Scientist: The target is a bacterial CdiA-CT RNase A domain-containing protein.

Target sequence: MRNLNGTPTATEEGVLAFGSLPLWFIGGNAGATQAEAGTKLLEQTGQVTKGGIQLTKKTFGHTFTTHGDDMTNFLINRAKGSGMAQGQFLNNQKAAQFILDNVGKTANGAVNIPIPKGFPARVIMPDGIFKAATHIRLVPSGGGVKTAYPLIP

Starting minibinder: QKNRIFYNLRKPNPSLEDKIEFIKRFDGNDLDVDKLSDEQINKSYEGMMAWFREKFGDNEEAINAYLWQ

Predicted complex (target, then binder):
Amino acid sequence: MRNLNGTPTATEEGVLAFGSLPLWFIGGNAGATQAEAGTKLLEQTGQVTKGGIQLTKKTFGHTFTTHGDDMTNFLINRAKGSGMAQGQFLNNQKAAQFILDNVGKTANGAVNIPIPKGFPARVIMPDGIFKAATHIRLVPSGGGVKTAYPLIP
Amino acid sequence: QKNRIFYNLRKPNPSLEDKIEFIKRFDGNDLDVDKLSDEQINKSYEGMMAWFREKFGDNEEAINAYLWQ
Repeated sequence: MRNLNGTPTATEEGVLAFGSLPLWFIGGNAGATQAEAGTKLLEQTGQVTKGGIQLTKKTFGHTFTTHGDDMTNFLINRAKGSGMAQGQFLNNQKAAQFILDNVGKTANGAVNIPIPKGFPARVIMPDGIFKAATHIRLVPSGGGVKTAYPLIP
Repeated sequence: QKNRIFYNLRKPNPSLEDKIEFIKRFDGNDLDVDKLSDEQINKSYEGMMAWFREKFGDNEEAINAYLWQ
């Protein structure tokens, strides 16, 4: 099933057409107002739709669209281009659970939280070498984060 | 403007300022552009665009859906 916007479904994606939901174009920290229609739709469908934590932008900002477990080549390219190390989660559900368990620690702003050895997270260096992450940084926004990512401080 | 990020994806010769704005708006400035040289901004932008072209080609609806998810 294909709508006039070229998306595979005519339901939620068609209704949430680009011009009505400028989530990232407004700066990302006011998720409720900028993502009003998209957030309300996601809330209507529930936060847990795949037997796991729903990875909504309201709760997680751009954490998983930037640092998610399917973003390997994006982050390799960005580490090389920027000269800055880039963190990647290797298991989005475990990352989401960790973020929810620790978001309370962001009461006074962004925080770097140590992770146990073997947590599925890595840092991609500008030269392409992968290193085990030692921390996850949480950057708060509203009741969640605007971003989170693995790092080696 | 709400359409500015998609304009940059299709603009044939984006300015440095266009590239900075795309990087900032895409990920909320996780990549701290204030610490990057012009060369690093250009290389980061090109790496991001190469990934978009690899993943989506010229499928504007798929790109829009990805950016708004």

Colleague: Every structure and binding outcome here is a computed prediction, not a measurement.

Scientist: Binder Arg25, in helix 2, has no steady target contact. Is the Arg25 to Glu variant predicted to bind better?

Colleague: No, predicted worse, so the start remains the baseline. The variant has no reliable placement on the target, and the contacts don't explain why.

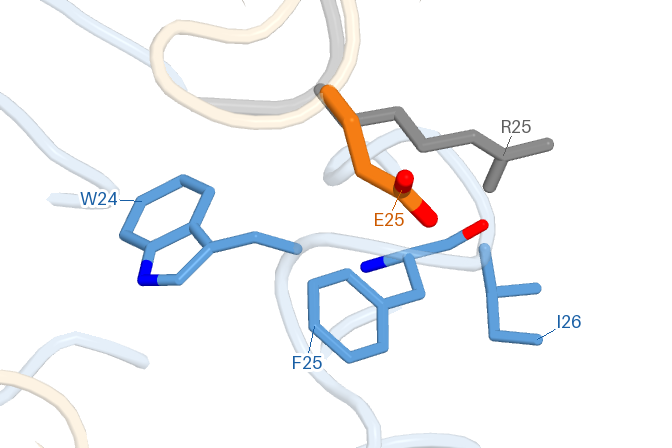
Arg25 to Glu overlaid on the earlier pose, with the old side chain gray, the new one orange, and target Trp24, Phe25 and Ile26 blue. Here and below, any dashes link polar atoms that lie close in one sampled model; some don't hold up in repeat predictions, and the text doesn't count them.

Scientist: Binder Asp30, in a loop, hydrogen-bonds to target His62, His67 and Thr147. Binder Tyr66, in helix 4, bonds to the target's Thr65 backbone, while Asn3 makes no lasting contact. Should Asn3 to Tyr, Asp30 to Glu and Tyr66 to Phe go forward?

Colleague: Yes, they greatly boost predicted binding and become the baseline. The pose shifts. Glu30 keeps the bonds to target His67 and Thr147 but not His62, Phe66 trades its hydrogen bond for packing on target Met71, and Tyr3 stays free. Glutamate's longer reach or phenylalanine's nonpolar ring may help, but neither is isolated.

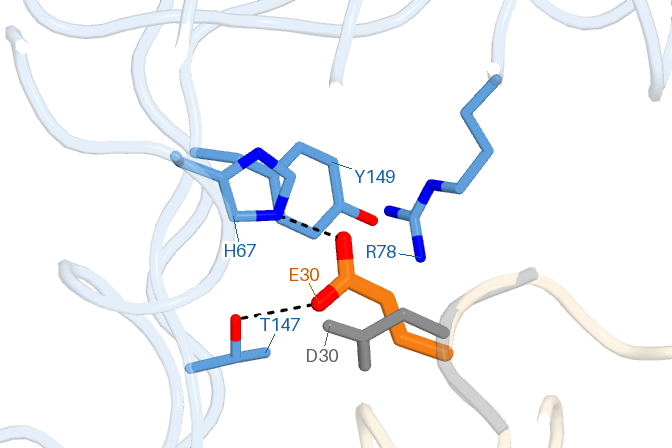
Asp30 to Glu, with the old binder overlaid on the new pose, beside target His67, Arg78, Thr147 and Tyr149.

Scientist: Binder Arg25 still has no steady partner. Does Arg25 to Glu compromise binding on this baseline?

Colleague: No, it's a predicted improvement and is kept. The pose shifts, though Glu25 gains no stable contact. Since this mutation hurt earlier, its effect seems to depend on the surrounding sequence.

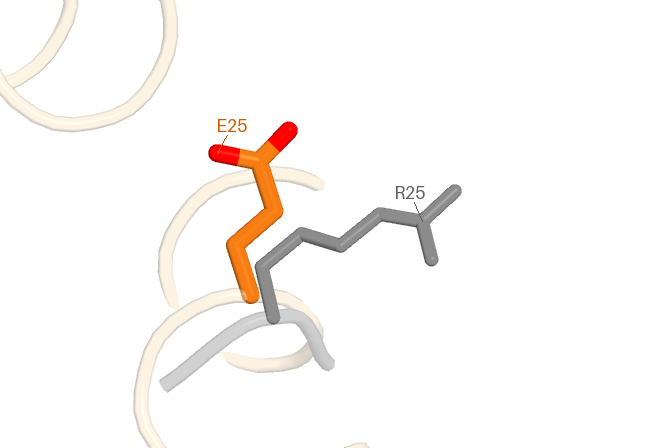
Arg25 to Glu, with no target residue close enough to draw.

Scientist: In binder helix 3, Lys43 rests on target Gly81, Met48 meets target Phe74 and Arg78, and Phe52 grazes that same Phe74. Do Lys43 to Gln, Met48 to Tyr and Phe52 to Leu gain or lose affinity?

Colleague: They lose much predicted affinity, and no dependable pose emerges. A rigid tyrosine may fit poorly where flexible methionine sat, though the other mutations could contribute.

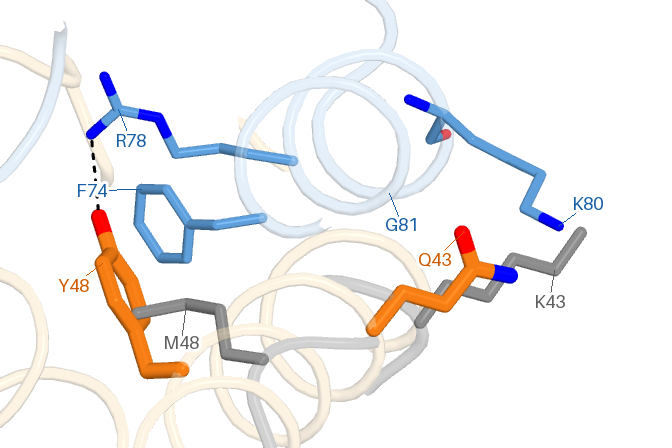
Met48 to Tyr and Lys43 to Gln, beside target Phe74, Arg78, Lys80 and Gly81.

Scientist: Binder Phe22 in helix 2 and Trp68 in helix 4 lack steady target contacts. Is the variant with Phe22 to Ser and Trp68 to Thr predicted to bind better?

Colleague: Yes, predicted better, and it becomes the baseline. Neither new residue engages the target, and binder Met48 loses its packing on target Arg78, so the contacts leave the gain unexplained.

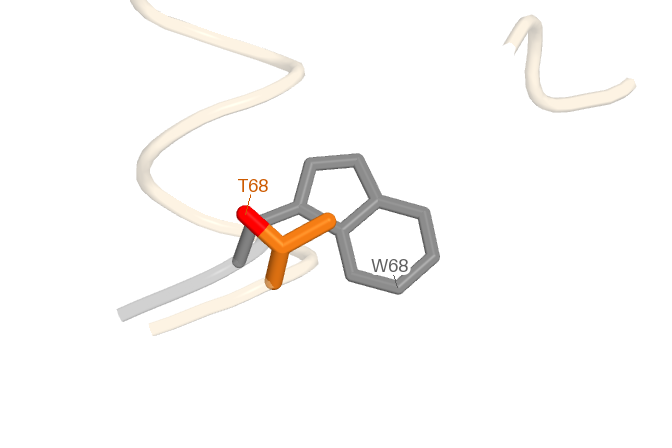
Trp68 to Thr, with no target residue near enough to show.

Scientist: Binder Phe26, in helix 2, lies against target Thr66 and Phe74. In helix 3, Gln40 bonds to the target's Ser82 backbone and Lys43 touches its Gly81. Should Phe26 to Ser, Gln40 to Asn and Lys43 to Arg go forward?

Colleague: No, they severely undermine predicted binding. Asn40 and Arg43 preserve those contacts, but Ser26 only brushes its partners, and binder Gly47 loses its backbone bond to target Asn77. Lost aromatic packing is a plausible cause.

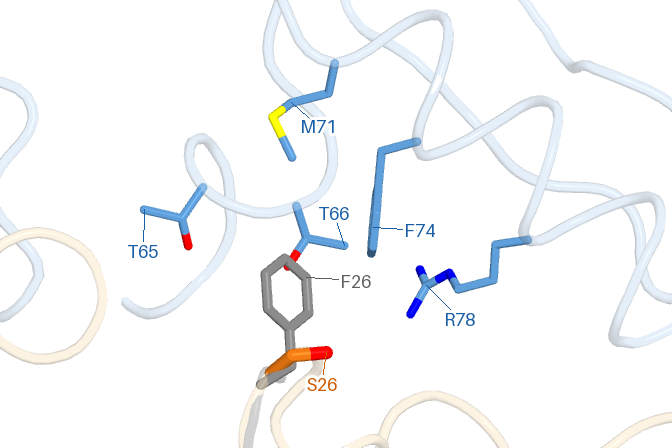
Phe26 to Ser, beside target Thr65, Thr66, Met71, Phe74 and Arg78.

Scientist: Binder Asp27, in helix 2, forms a salt bridge with target Arg78. Does Asp27 to Ser, with Lys43 to Ser beside target Gly81, compromise binding?

Colleague: Yes, predicted binding falls sharply, leaving no credible pose. Serine cannot replace the negative charge facing Arg78, which may matter, though shortening Lys43 could too.

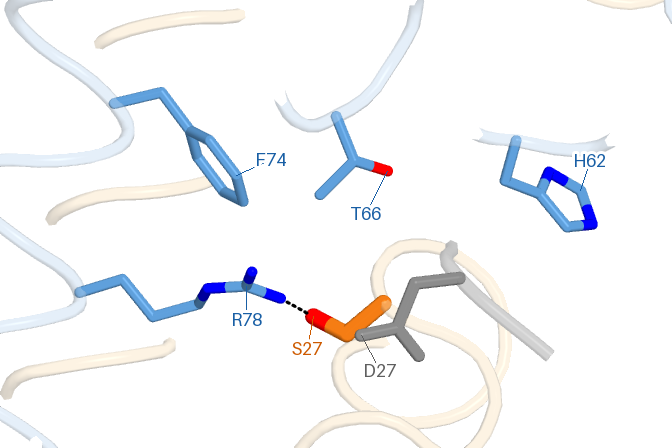
Asp27 to Ser, beside target His62, Thr66, Phe74 and Arg78.

Scientist: Binder loop residue Leu36 touches target Ser82, and Met48 sits against target Phe74. Do Leu36 to Val and Met48 to Phe gain or lose affinity?

Colleague: The predicted loss is large, and the placement becomes uncertain. Valine may fall short of Ser82, and a ring at binder position 48 may again fit badly.

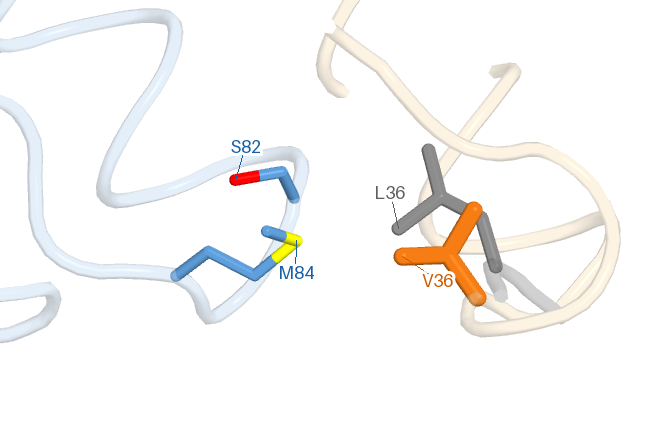
Leu36 to Val, beside target Ser82 and Met84.

Scientist: Binder Phe26 covers target Thr66 and Phe74, and Gln40 bonds to target Ser82. Is the variant with Phe26 to Gly and Gln40 to Asn predicted to bind better?

Colleague: No, predicted far worse. The pose shifts, Gly26 scarcely reaches Phe74, and Asn40 touches Ser82 without the hydrogen bond. Binder Met48 also leaves Phe74, suggesting that the Phe26 ring supports neighboring packing.

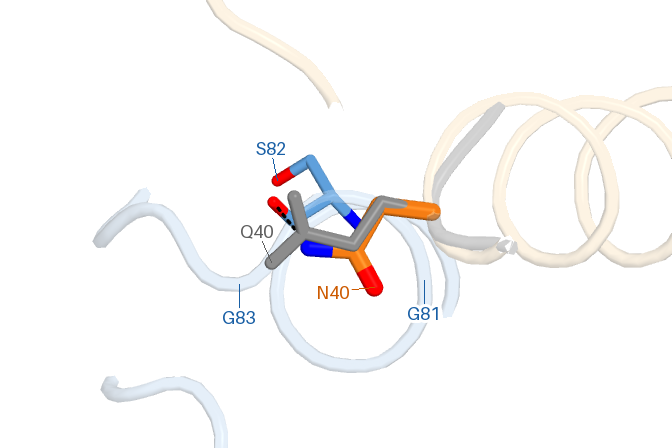
Gln40 to Asn, with the old binder overlaid on the new pose, beside target Gly81, Ser82 and Gly83.

Scientist: Binder Phe26, Met48 and Trp51 all meet target Phe74, with Trp51 also covering target Met71 and Asn73. Should Phe26 to Leu, Met48 to Ile and Trp51 to Val go forward?

Colleague: No, computed binding is far poorer, with no trustworthy pose. All three remain hydrophobic, so this patch probably needs size and shape as well.

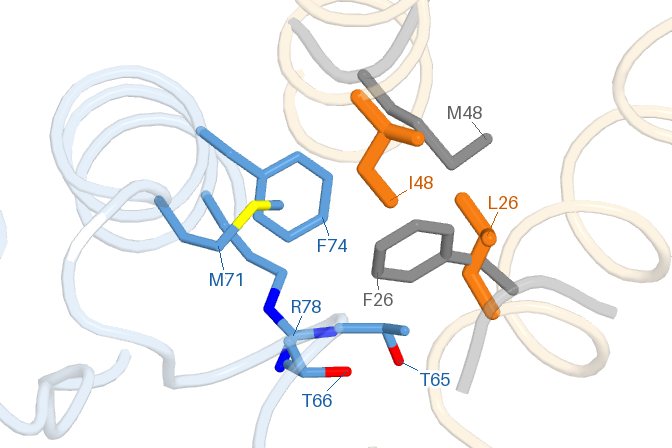
Phe26 to Leu and Met48 to Ile overlaid on the earlier pose, near target Thr66, Met71 and Phe74.

Scientist: Does Met48 to Trp alone, where the binder meets target Phe74, compromise binding?

Colleague: Yes, heavily, in the prediction. Trp48 still contacts Phe74, but binder Gly47 loses its bond to target Asn77, and binder Phe66 leaves target Met71. The bulky ring seems to disturb the wider fit, consistent with the tyrosine and phenylalanine variants.

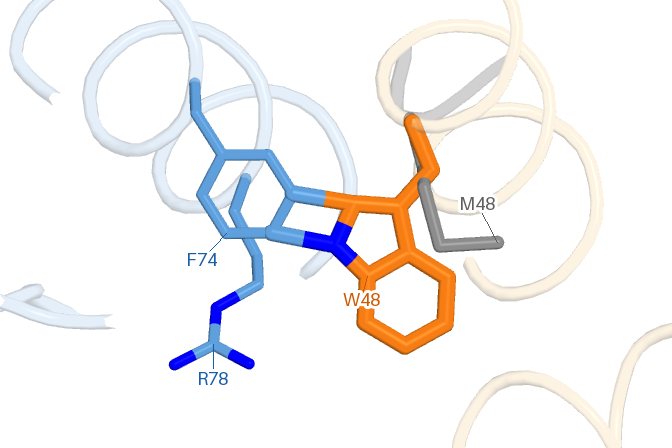
Met48 to Trp, beside target Phe74 and Arg78.

Scientist: Binder Asp27 pairs with target Arg78, Gln40 bonds to target Ser82, and loop residue Leu31 touches both partners. Do Asp27 to Gln, Leu31 to Gln and Gln40 to Leu gain or lose affinity?

Colleague: Expected affinity drops steeply, and no clear pose remains. Removing a charge, a nonpolar side chain and a hydrogen-bond donor could each contribute.

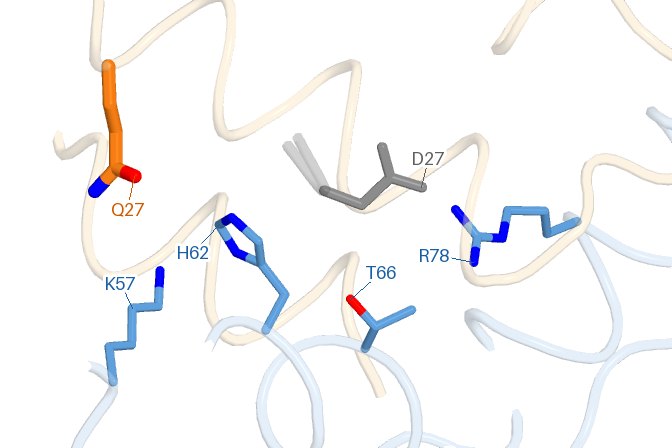
Asp27 to Gln overlaid on the earlier pose, near target Lys57, His62, Thr66 and Arg78.

Scientist: Binder Leu36 touches target Ser82, whose backbone bonds to binder Ser44. In helix 4, Leu67 bonds through its backbone to target Lys57. Are Leu36 to Ile, Ser44 to Tyr and Leu67 to Gln predicted to improve binding?

Colleague: No, predicted far worse, without a reliable placement. Tyrosine may be too large for serine's spot against the target backbone, though it isn't tested alone.

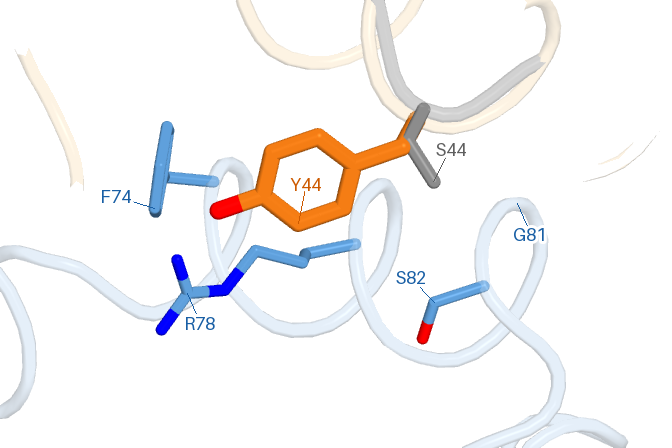
Ser44 to Tyr overlaid on the earlier pose, near target Phe74, Arg78, Gly81 and Ser82.

Scientist: In the binder loop, Gly28 skims target His62. Glu30 bonds to target His67 and Thr147, rests on its Tyr149 and pairs with its Arg78. Should Gly28 to Leu and Glu30 to Tyr go forward?

Colleague: No, they greatly weaken modelled binding, and the pose is unresolved. Tyrosine probably cannot sustain the carboxylate's polar network, and leucine may strain the loop.

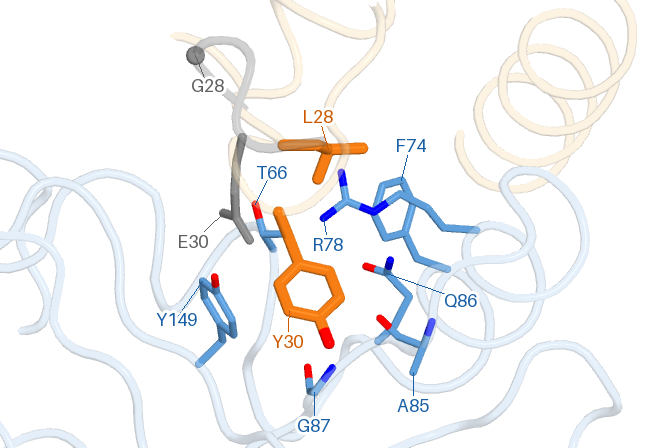
Glu30 to Tyr and Gly28 to Leu overlaid on the earlier pose, near target Arg78, Gln86 and Tyr149.

Scientist: Binder Phe26, Asp27 and Leu67 meet target Phe74, Arg78 and Lys57, respectively. Do Phe26 to Val, Asp27 to Thr and Leu67 to Lys compromise binding?

Colleague: Yes, the predicted loss is severe, with no convincing pose. Losing the ring and salt bridge together may explain it, and the new lysine could repel Lys57.

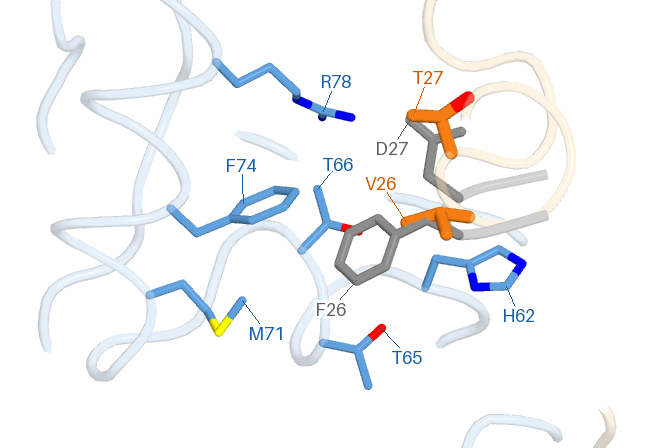
Phe26 to Val and Asp27 to Thr overlaid on the earlier pose, near target Thr66, Phe74 and Arg78.

Scientist: Binder Asp27 pairs with target Arg78, while Gln40 and Ser44 bond to the target's Ser82 backbone. Do Asp27 to Phe, Gln40 to Glu and Ser44 to Leu gain or lose affinity?

Colleague: They lose a great deal of predicted affinity and give no settled pose. These side chains likely support neither the salt bridge nor the two hydrogen bonds.

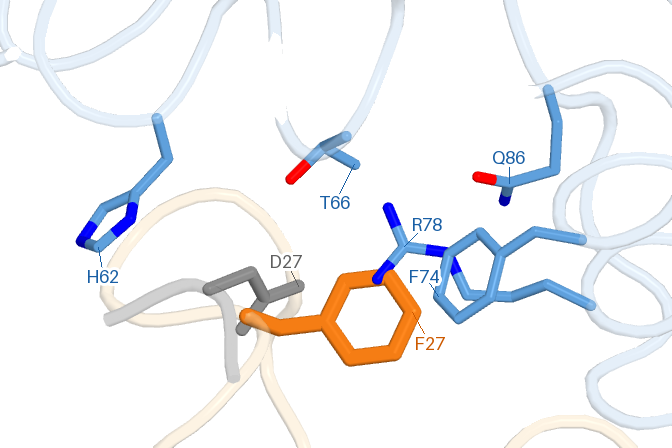
Asp27 to Phe overlaid on the earlier pose, near target His62, Phe74 and Arg78.

Scientist: Which design ranks best overall?

Colleague: The baseline carrying Asn3 to Tyr, Phe22 to Ser, Arg25 to Glu, Asp30 to Glu, Tyr66 to Phe and Trp68 to Thr. It is predicted to bind far better than the start, with a confidently modelled interface.

Its sequence: QKYRIFYNLRKPNPSLEDKIESIKEFDGNELDVDKLSDEQINKSYEGMMAWFREKFGDNEEAINAFLTQ

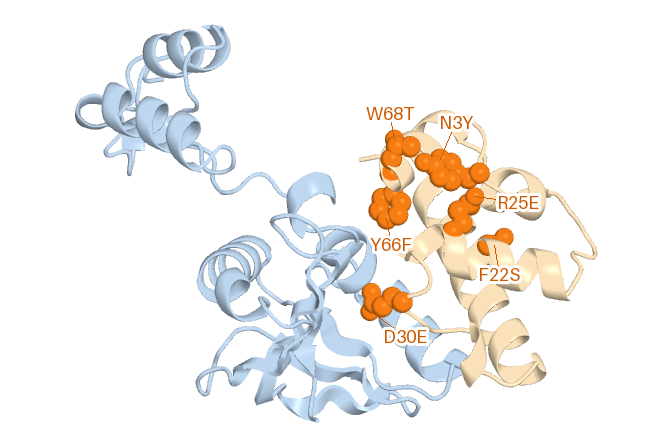
The final complex, with the target pale blue, the binder pale orange and side chains that differ from the start as orange spheres.

Scientist: What does this target want from a binder?

Colleague: The predictions favor a fitted hydrophobic cluster around target Phe74 and Met71, made of aromatic Phe26, Trp51 and Phe66 and flexible Met48. They favor acidic Asp27 and Glu30 facing target Arg78, with Glu30 also reaching target His67 and Thr147. Around target Ser82, they favor nonpolar Leu31 and Leu36 and hydrogen-bonding Gln40 and Ser44.

They disfavor shrinking the rings at binder positions 26 and 51, removing either acid, or adding bulk at 44 or 48. Among those warnings, only tryptophan at 48 is tested alone; the rest are inferred from combined mutations.